# Shaping a nanobody against pyridoxamine 5-phosphate oxidase

The target was a bacterial protein annotated as pyridoxamine 5-phosphate oxidase, and its sequence may represent a single domain. The binding site combined a helical stretch, rich in nonpolar and acidic side chains, with neighbouring strands and loops.

Target sequence: MSTNLEQAAQEYRTLLQSFRSLCLATVDETGKPDLSYAPHVLSPKGWFYVFLSDLARHTGLLRASGCASVLLIEAEAQAQEIFVRKRISFQCQAVQVERESKEWGQIMAEFEQQFGEIVTLLKELEDFHLFRLTPESGLFVKGFGQAFSIGGDQLDELQHLAPGPKV

Starting nanobody: QVQLQESGGGLVQAGGSLRLSCAASGSLLSIIEMGWYRQAPGKLRELVAAITAKGRATYADSVKGRFTISRDNAKNTVYLQMNSLKAEDTAVYYCNARRFVDQVFTDYWGQGTQVTVSS

Computed backbone of the complex, before any changes:
């Protein structure tokens, strides 16, 4: 397609992989939102994983609702334009990953590799649980008039949402 | 909440031994380590030894080879065996439990038990 779309896709992949934690929005049974954050692992399939304590409110909300929104946003200090900070967001399904599964073992090894000894300690605790956040729809914004929907089996196909910038 | 109760302190001659106990009660969810700190008069509280849920121990350099930390998960109790005691080991010893939730560490402390080592 256009070289502009290919460039945006490359910028999206670079930004997506630059984060070590995500902002997490969850919802209770009455529709009331809760906002938190957590360190995460991103799989090659574009799935997010978080490892959460039973004592944290977002854990019970994820388990009960089966859904979440995720935000990855550039730091304010790095933003060229505060009104259009570069960001990625997803609407996700949330599923708890069984502690004895192959998936759990593979992802927790990645957590240990990325975050070190804190994960080794947390893995010993039975009240920490792994959740998979599977994106269903997404948005990438890199500037004024530069917003893209995110699709495809690998969550790596962009489609421009807004008209091009008025020059 | 976590409640911690120390016991086993007292007066002992240099070269002697003591065993401290710390009984934990209340919720122990997300407690990543338990251990012992000490504070001598006019000094800052310092780590002595810590132990994880699966029994991995760490020690301050000043006590390695002389002190042993252990835990009995059935009794929710952590022990500090102190051998070859020295005058500089004189301090109030505090039991600690450390919780990690929502990217926040929270420390729980016991009331402390006095250990006095006489020459």
């Amino acid at each position: 397609m256009s070289t502009n779309l290919e460039q945006a896709a490359q910028e999206y992949r670079t930004l997506l992989q630059s984060f070590r934690s995500l902002c997490l929005a969850t919802v209770d049974e009455t529709g009331k939102p809760d906002l938190s954050y957590a360190p995460h692992v991103l799989s090659p399939k574009g799935w997010f994983y978080v490892f959460l304590s039973d004592l944290a409110r977002h854990t019970g909300l994820l388990r009960a609702s089966g859904c979440a929104s995720v935000l990855l946003i550039e730091a304010e200090a790095q933003a060229q334009e505060i009104f259009v900070r570069k960001r990625i967001s997803f609407q996700c399904q949330a599923v708890q990953v069984e502690r004895e599964s192959k998936e759990w073992g593979q992802i927790m090894a990645e957590f240990e590799q990325q975050f070190g000894e804190i994960v080794t300690l947390l893995k010993e605790l039975e009240d920490f649980h792994l959740f998979r956040l599977t994106p269903e729809s997404g948005l990438f914004v890199k500037g004024f008039g530069q917003a893209f929907s995110i699709g495809g089996d690998q969550l790596d196909e962009l489609q421009h949402l807004a008209p091009g910038p008025k020059v | 909440q976590v409640q911690l109760q120390e016991s086993g302190g007292g007066l002992v001659q240099a070269g002697g031994s003591l065993r401290l106990s710390c009984a934990a009660s209340g919720s122990l969810l997300s407690i990543i380590e338990m251990g012992w700190y000490r504070q001598a008069p006019g000094k800052l509280r310092e780590l002595v030894a810590a132990i994880t849920a699966k029994g991995r121990a760490t020690y301050a350099d000043s006590v390695k080879g002389r002190f042993t930390i252990s835990r009995d998960n059935a009794k929710n109790t952590v022990y500090l065996q102190m051998n070859s005691l020295k005058a500089e080991d004189t301090a109030v010893y505090y039991c600690n439990a450390r919780r990690f939730v929502d990217q926040v560490f929270t420390d729980y402390w016991g009331q402390g038990t006095q250990v006095t080592v006489s020459s």

On the target, the helical part included E117, I118, L121, L122 and E124, followed by L125, D127 and F128. Another segment supplied S53, L55, A56 and H58, with Y37 nearby. Residues are numbered sequentially along each chain, without an antibody numbering scheme.

All structures and binding effects described here were computed, and none was measured in a laboratory. Each round mutated the reference, meaning the best design so far, and was judged against it.

## The three loops at the helix and its edges

Round 1 made F100→Y in the nanobody's CDR3, where the phenylalanine rested on target I118 and L122. The mutation was predicted to be harmless but no improvement, and the reference stayed. Tyrosine kept L122 and lost I118, while binder T52 lost its contact with target L121. The shared aromatic ring probably explains why the exchange was tolerated.

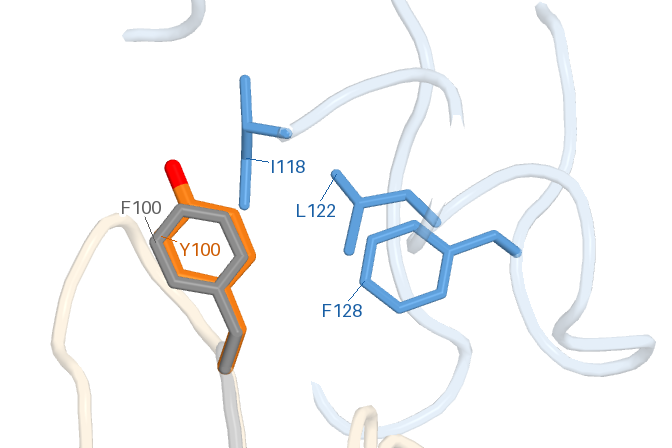
F100→Y near target I118, L122 and F128, with the old side chain gray, the new one orange and target residues blue. Dashes in these pictures mark polar contacts in a single prediction; the discussion ignores those that don't recur across predictions.

In CDR1, S30 hydrogen-bonded to target S53 and D127, and its backbone also bonded to D127. Round 2 introduced S30→T, which was predicted to destabilize the complex severely. No reliable binding pose emerged. Threonine retains a hydroxyl, so its extra methyl group may have crowded a closely fitted polar site.

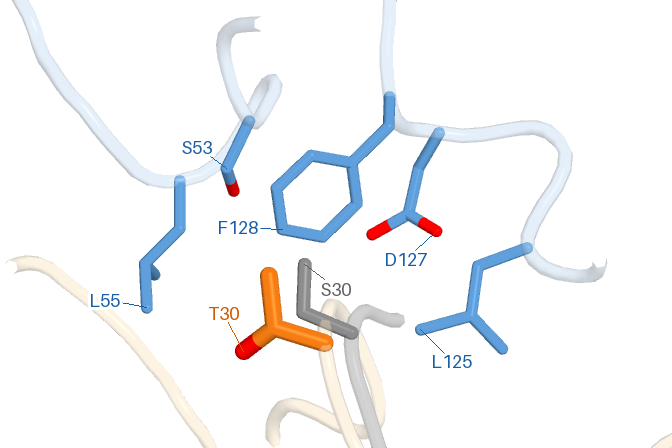
S30→T with target S53, L55, L125, D127 and F128.

Round 3 made the opposite exchange in CDR2, T52→S. The threonine lay against target L121 and hydrogen-bonded to E124. This mutation was predicted to stabilize the complex, and it entered the reference. Serine gave up L121 but kept the bond to E124, and the backbone of binder A53 now bonded to that glutamate too. Removing the methyl group may have let the loop settle more closely around E124.

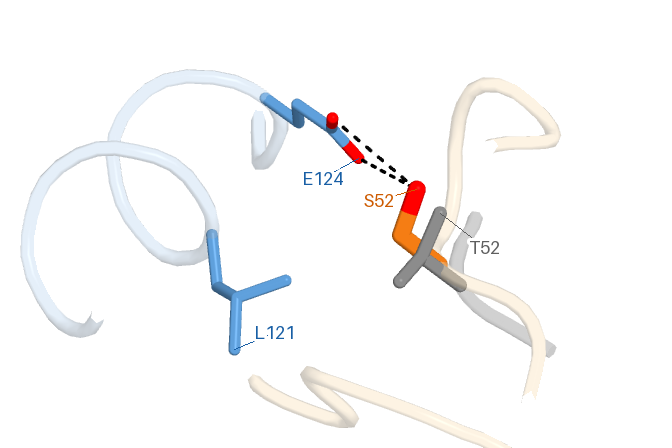
T52→S beside target L121 and E124.

Round 4 tested I32→L at a CDR1 position touching target L121 and L125. The prediction was essentially unchanged, so isoleucine stayed. Leucine touched only L121, while binder F100 gained a contact with target F128. The two isomers apparently offered different but comparable ways to pack this nonpolar surface.

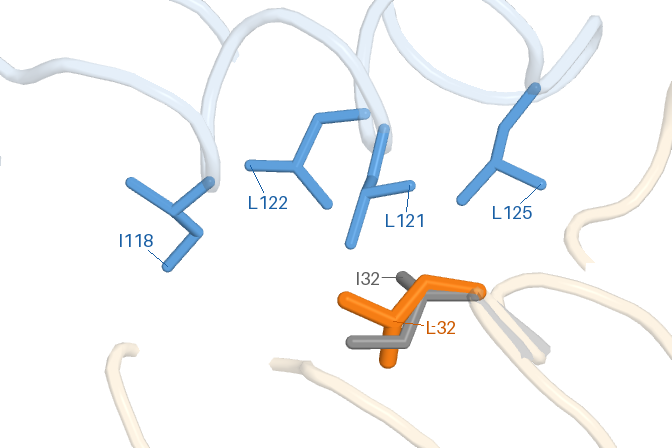
I32→L among target I118, L121, L122 and L125.

In round 5, Q103→G removed a CDR3 side chain that leaned on target Y37 and P39. It was predicted to be very harmful and was discarded. Glycine made no lasting contact, and binder V101 and D102 both lost touch with target A56. In this version of the loop, glutamine may have steadied its neighbours.

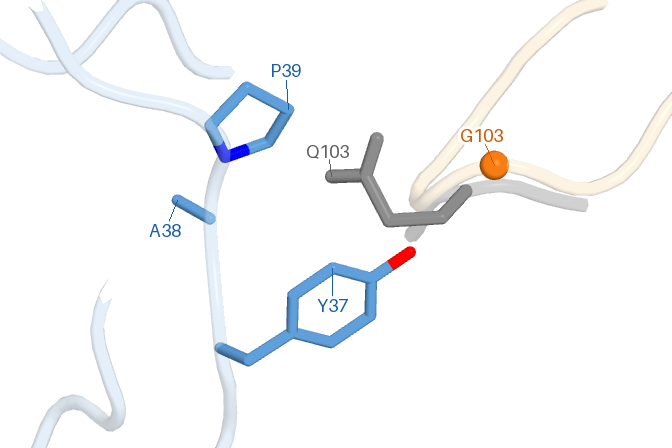
Q103→G near target Y37, A38 and P39.

Round 6 tried S30→D, again replacing the serine bonded to target S53 and D127. Strong destabilization was predicted, and the variant could not be placed on the target with confidence. Aspartate is larger, cannot normally donate a side-chain hydrogen bond, and would bring negative charge beside D127. Any of these could have spoiled the fit.

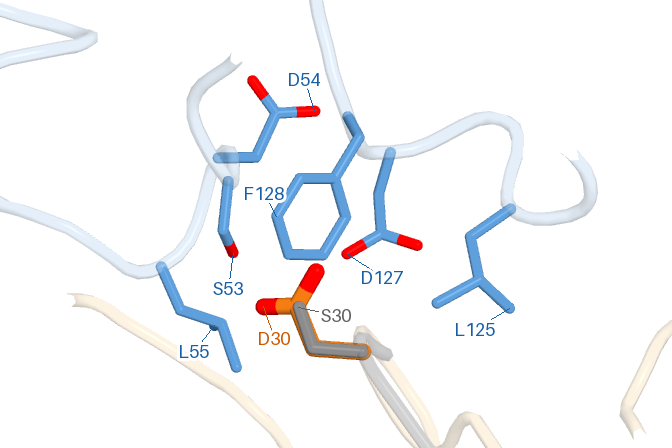
S30→D laid onto the earlier design's pose, with target S53, D54, L55, L125, D127 and F128.

## CDR3 and the neighbouring CDR1 contacts

Round 7 combined F100→Y + V101→Y. In the reference, F100 touched target L122, and V101 touched L55 and A56. Together the mutations were predicted to be helpful, and both were carried forward alongside S52. Y100 contacted L122 and F128, while Y101 retained L55 and A56.

A broad ring at 101 may have covered that patch better than valine did. The neutral result for F100→Y in round 1 points toward this reading, but it came from a different reference, and V101→Y was never tested alone. The gain therefore belongs to the pair.

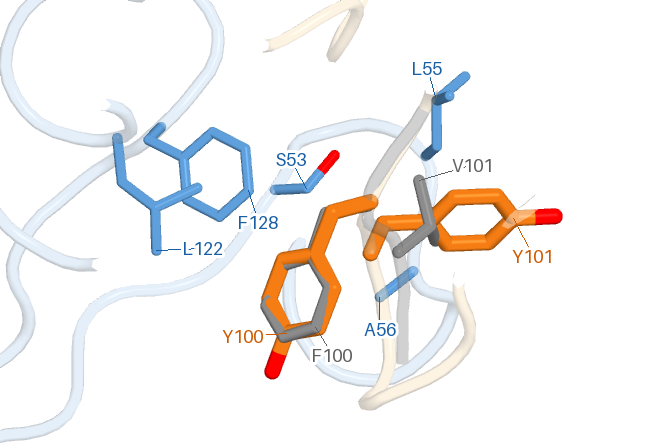
F100→Y + V101→Y with target S53, L55, A56, L122 and F128.

Round 8 repeated I32→L in the new reference, where isoleucine still met target L121 and L125. Once more the mutation was predicted to be harmless, without an advantage that would justify keeping it. Leucine again lost L125, and binder Y100 picked up target I118. As before, packing gained by residue 100 may have offset the loss.

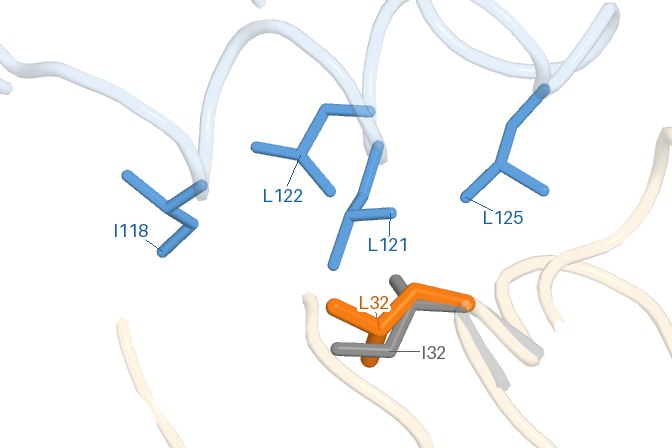
I32→L shown with target I118, L121, L122 and L125.

The tyrosine lying on target L55 and A56 was exchanged in round 9 by Y101→T. This was predicted to destabilize the complex, and tyrosine remained. Threonine kept L55 and formed a hydrogen bond to target S53, but no longer reached A56. The new polar contact evidently did not make up for the smaller packing surface.

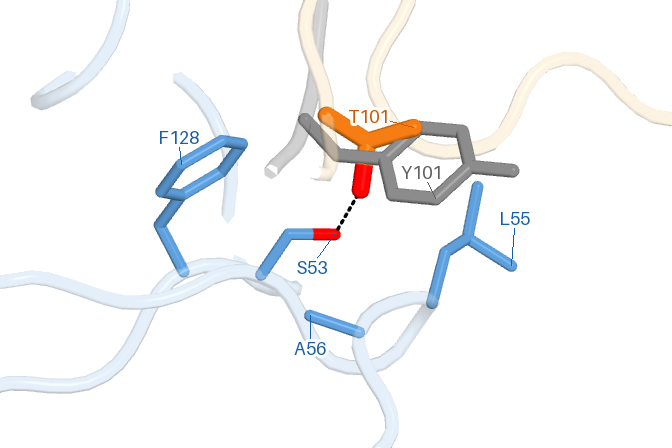
Y101→T near target S53, L55, A56 and F128.

Round 10 paired Y101→M + D102→Q. The tyrosine touched target L55 and A56, and the aspartate also touched A56. The combination was predicted to be strongly harmful. Methionine held only L55, while glutamine preserved the contact of position 102 with A56. A flexible chain may have been a poor substitute for the ring, although the removal of the charge at 102 could also have mattered.

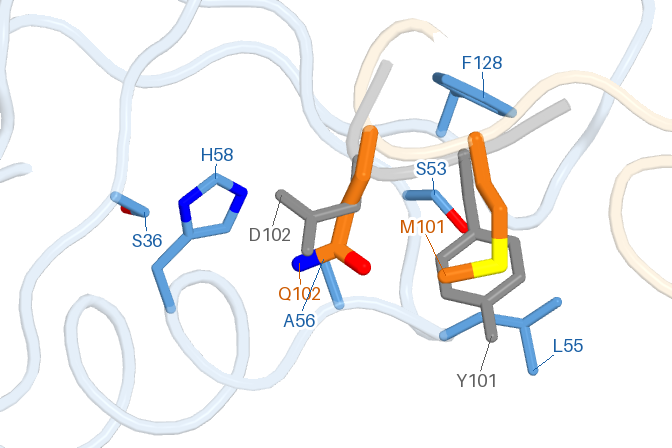
Y101→M + D102→Q with target S36, S53, L55, A56, H58 and F128.

Round 11 changed two loops with S30→G + Y101→L, replacing the serine bonded to target S53 and D127 and the tyrosine on L55 and A56. The calculation predicted a much less stable complex, with no dependable pose. Glycine lacks the hydroxyl and leucine lacks the flat ring, but the damage could not be divided between them.

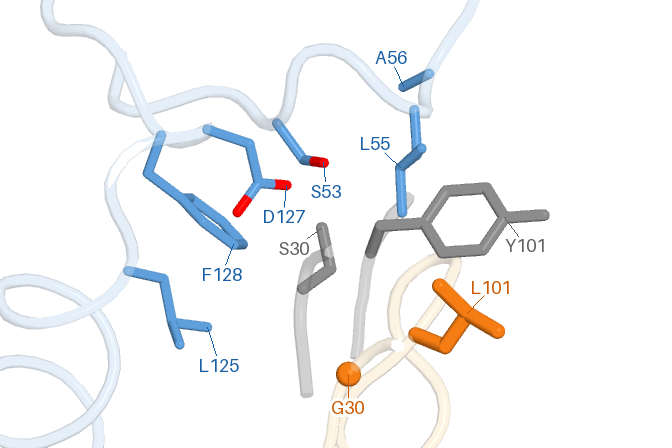
S30→G + Y101→L with target S53, L55, A56, L125, D127 and F128.

In round 12, S30→I was made alone at the position bonded to target S53 and D127. It was predicted to be severely harmful, and the binding mode was again uncertain. Isoleucine adds branched bulk and has no side-chain hydrogen-bonding group. Taken together, the substitutions suggested that this site needed both the small size and the hydroxyl of serine.

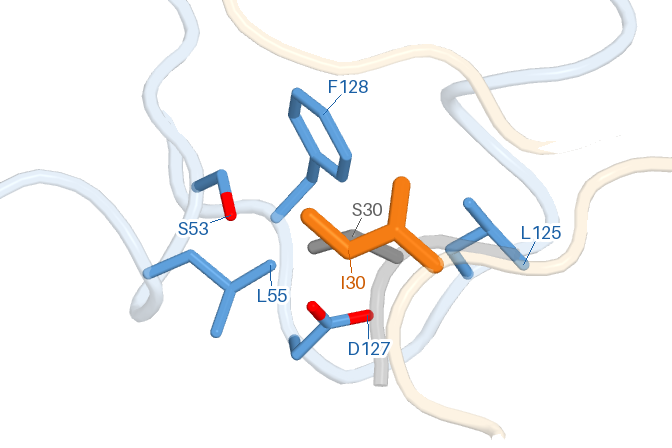
S30→I with target S53, L55, L125, D127 and F128.

Round 13 applied Y100→V to the ring contacting target L122 and F128. The mutation was predicted to destabilize the complex greatly, and no convincing pose was found. Since phenylalanine and tyrosine had both been accommodated, nonpolar character alone seemed insufficient. Valine was probably too short to fill the space occupied by a ring.

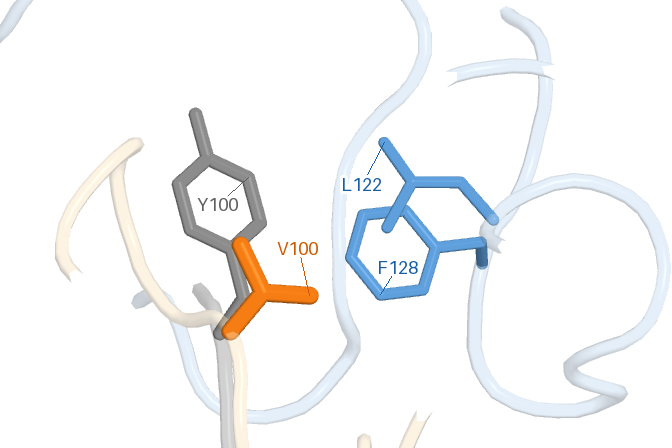
Y100→V beside target L122 and F128.

## CDR2 at E124 and CDR3 at Y37

Round 14 made K54→H in CDR2. The lysine lay against target E124 and bonded to it through its own backbone. A harmful effect was predicted, so lysine was retained. Histidine preserved those interactions and added a hydrogen bond to the backbone of E124, so the contacts did not explain the result. One possibility is that a mostly neutral histidine forfeited the attraction between lysine and this acidic region.

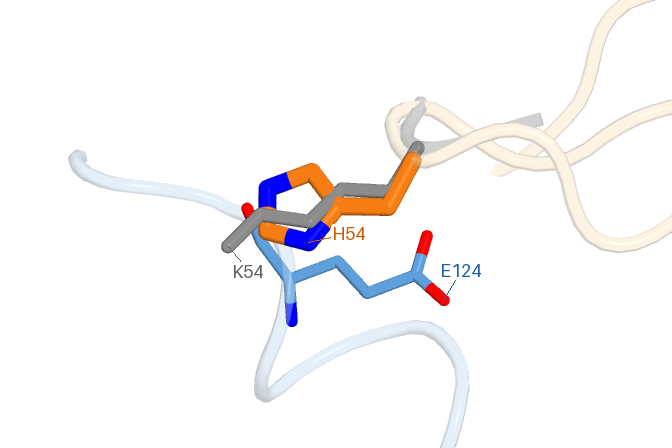
K54→H beside target E124.

Round 15 revisited Q103→G, now in a loop carrying Y100 and Y101. The glutamine still rested on target Y37 and P39. This time the mutation was predicted to stabilize the complex, and it joined the reference. Glycine only grazed Y37, but binder Y101 gained contact with target S53, and the contacts with A56 survived.

The same mutation had thus produced opposite predictions in rounds 5 and 15. With the tyrosines present, the loop may no longer have needed support from glutamine, and the freedom of glycine may have let Y101 seat more fully. A mutation rejected in one background can deserve another test once its neighbours change.

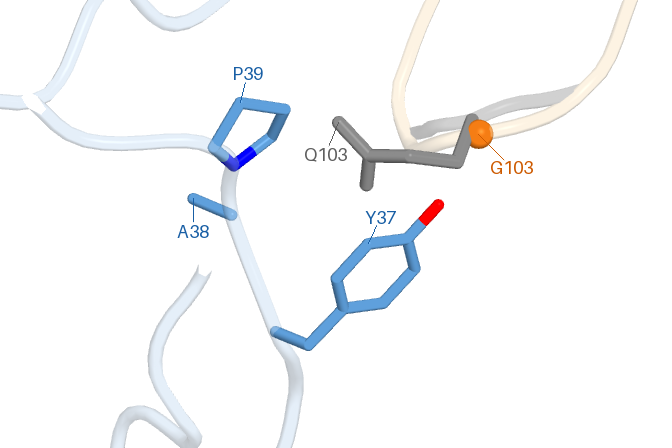
Q103→G in the tyrosine-bearing loop, near target Y37, A38 and P39.

Round 16 introduced G103→R where glycine had only brushed target Y37. It was predicted to be very harmful, and glycine stayed. Arginine lay against Y37 and hydrogen-bonded to its backbone and to target H58, but binder Y101 lost both S53 and A56. The long side chain seemed to make its own contacts at the expense of its neighbour's, which suggests that position 103 mattered chiefly through its effect on the loop.

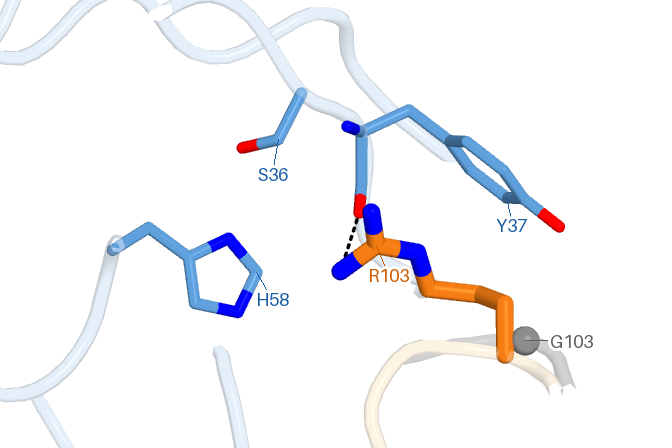
G103→R with target S36, Y37 and H58.

## The assembled interface

The best design was the reference from round 15, carrying T52→S + F100→Y + V101→Y + Q103→G. It was predicted to form a far more stable complex than the starting nanobody, and its interface was modelled with confidence.

Final nanobody: QVQLQESGGGLVQAGGSLRLSCAASGSLLSIIEMGWYRQAPGKLRELVAAISAKGRATYADSVKGRFTISRDNAKNTVYLQMNSLKAEDTAVYYCNARRYYDGVFTDYWGQGTQVTVSS

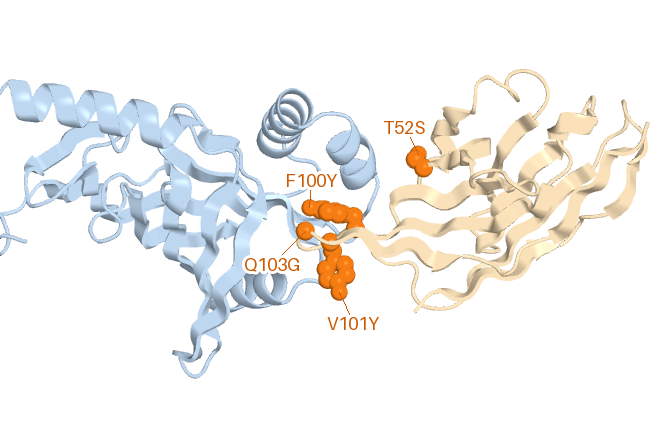
The whole final complex, with the target pale blue, the binder pale orange and side chains that differ from the start as orange spheres.

In CDR1, the predictions favored serine at binder position 30, bonded to target S53 and D127. Every replacement, whether alone or paired, left the pose uncertain. Position 32 accepted either isoleucine or leucine against target L121.

In CDR2, they favored a small hydroxyl side chain at 52 and lysine over histidine at 54, with the side chain of S52 and the backbones of A53 and K54 bonded to target E124. Binder R56 formed a salt bridge with target E117 in the final model, having paired with E124 at the start, but it was never varied.

In CDR3, the predictions favored an aromatic ring at 100 against target L122 and tyrosine at 101 across target S53, L55 and A56. Glycine was preferred at 103 only with those tyrosines in place. The changes to avoid were added bulk or charge at 30, smaller nonaromatic replacements for the rings, and arginine at 103, whose new hydrogen bonds came with poorer packing nearby.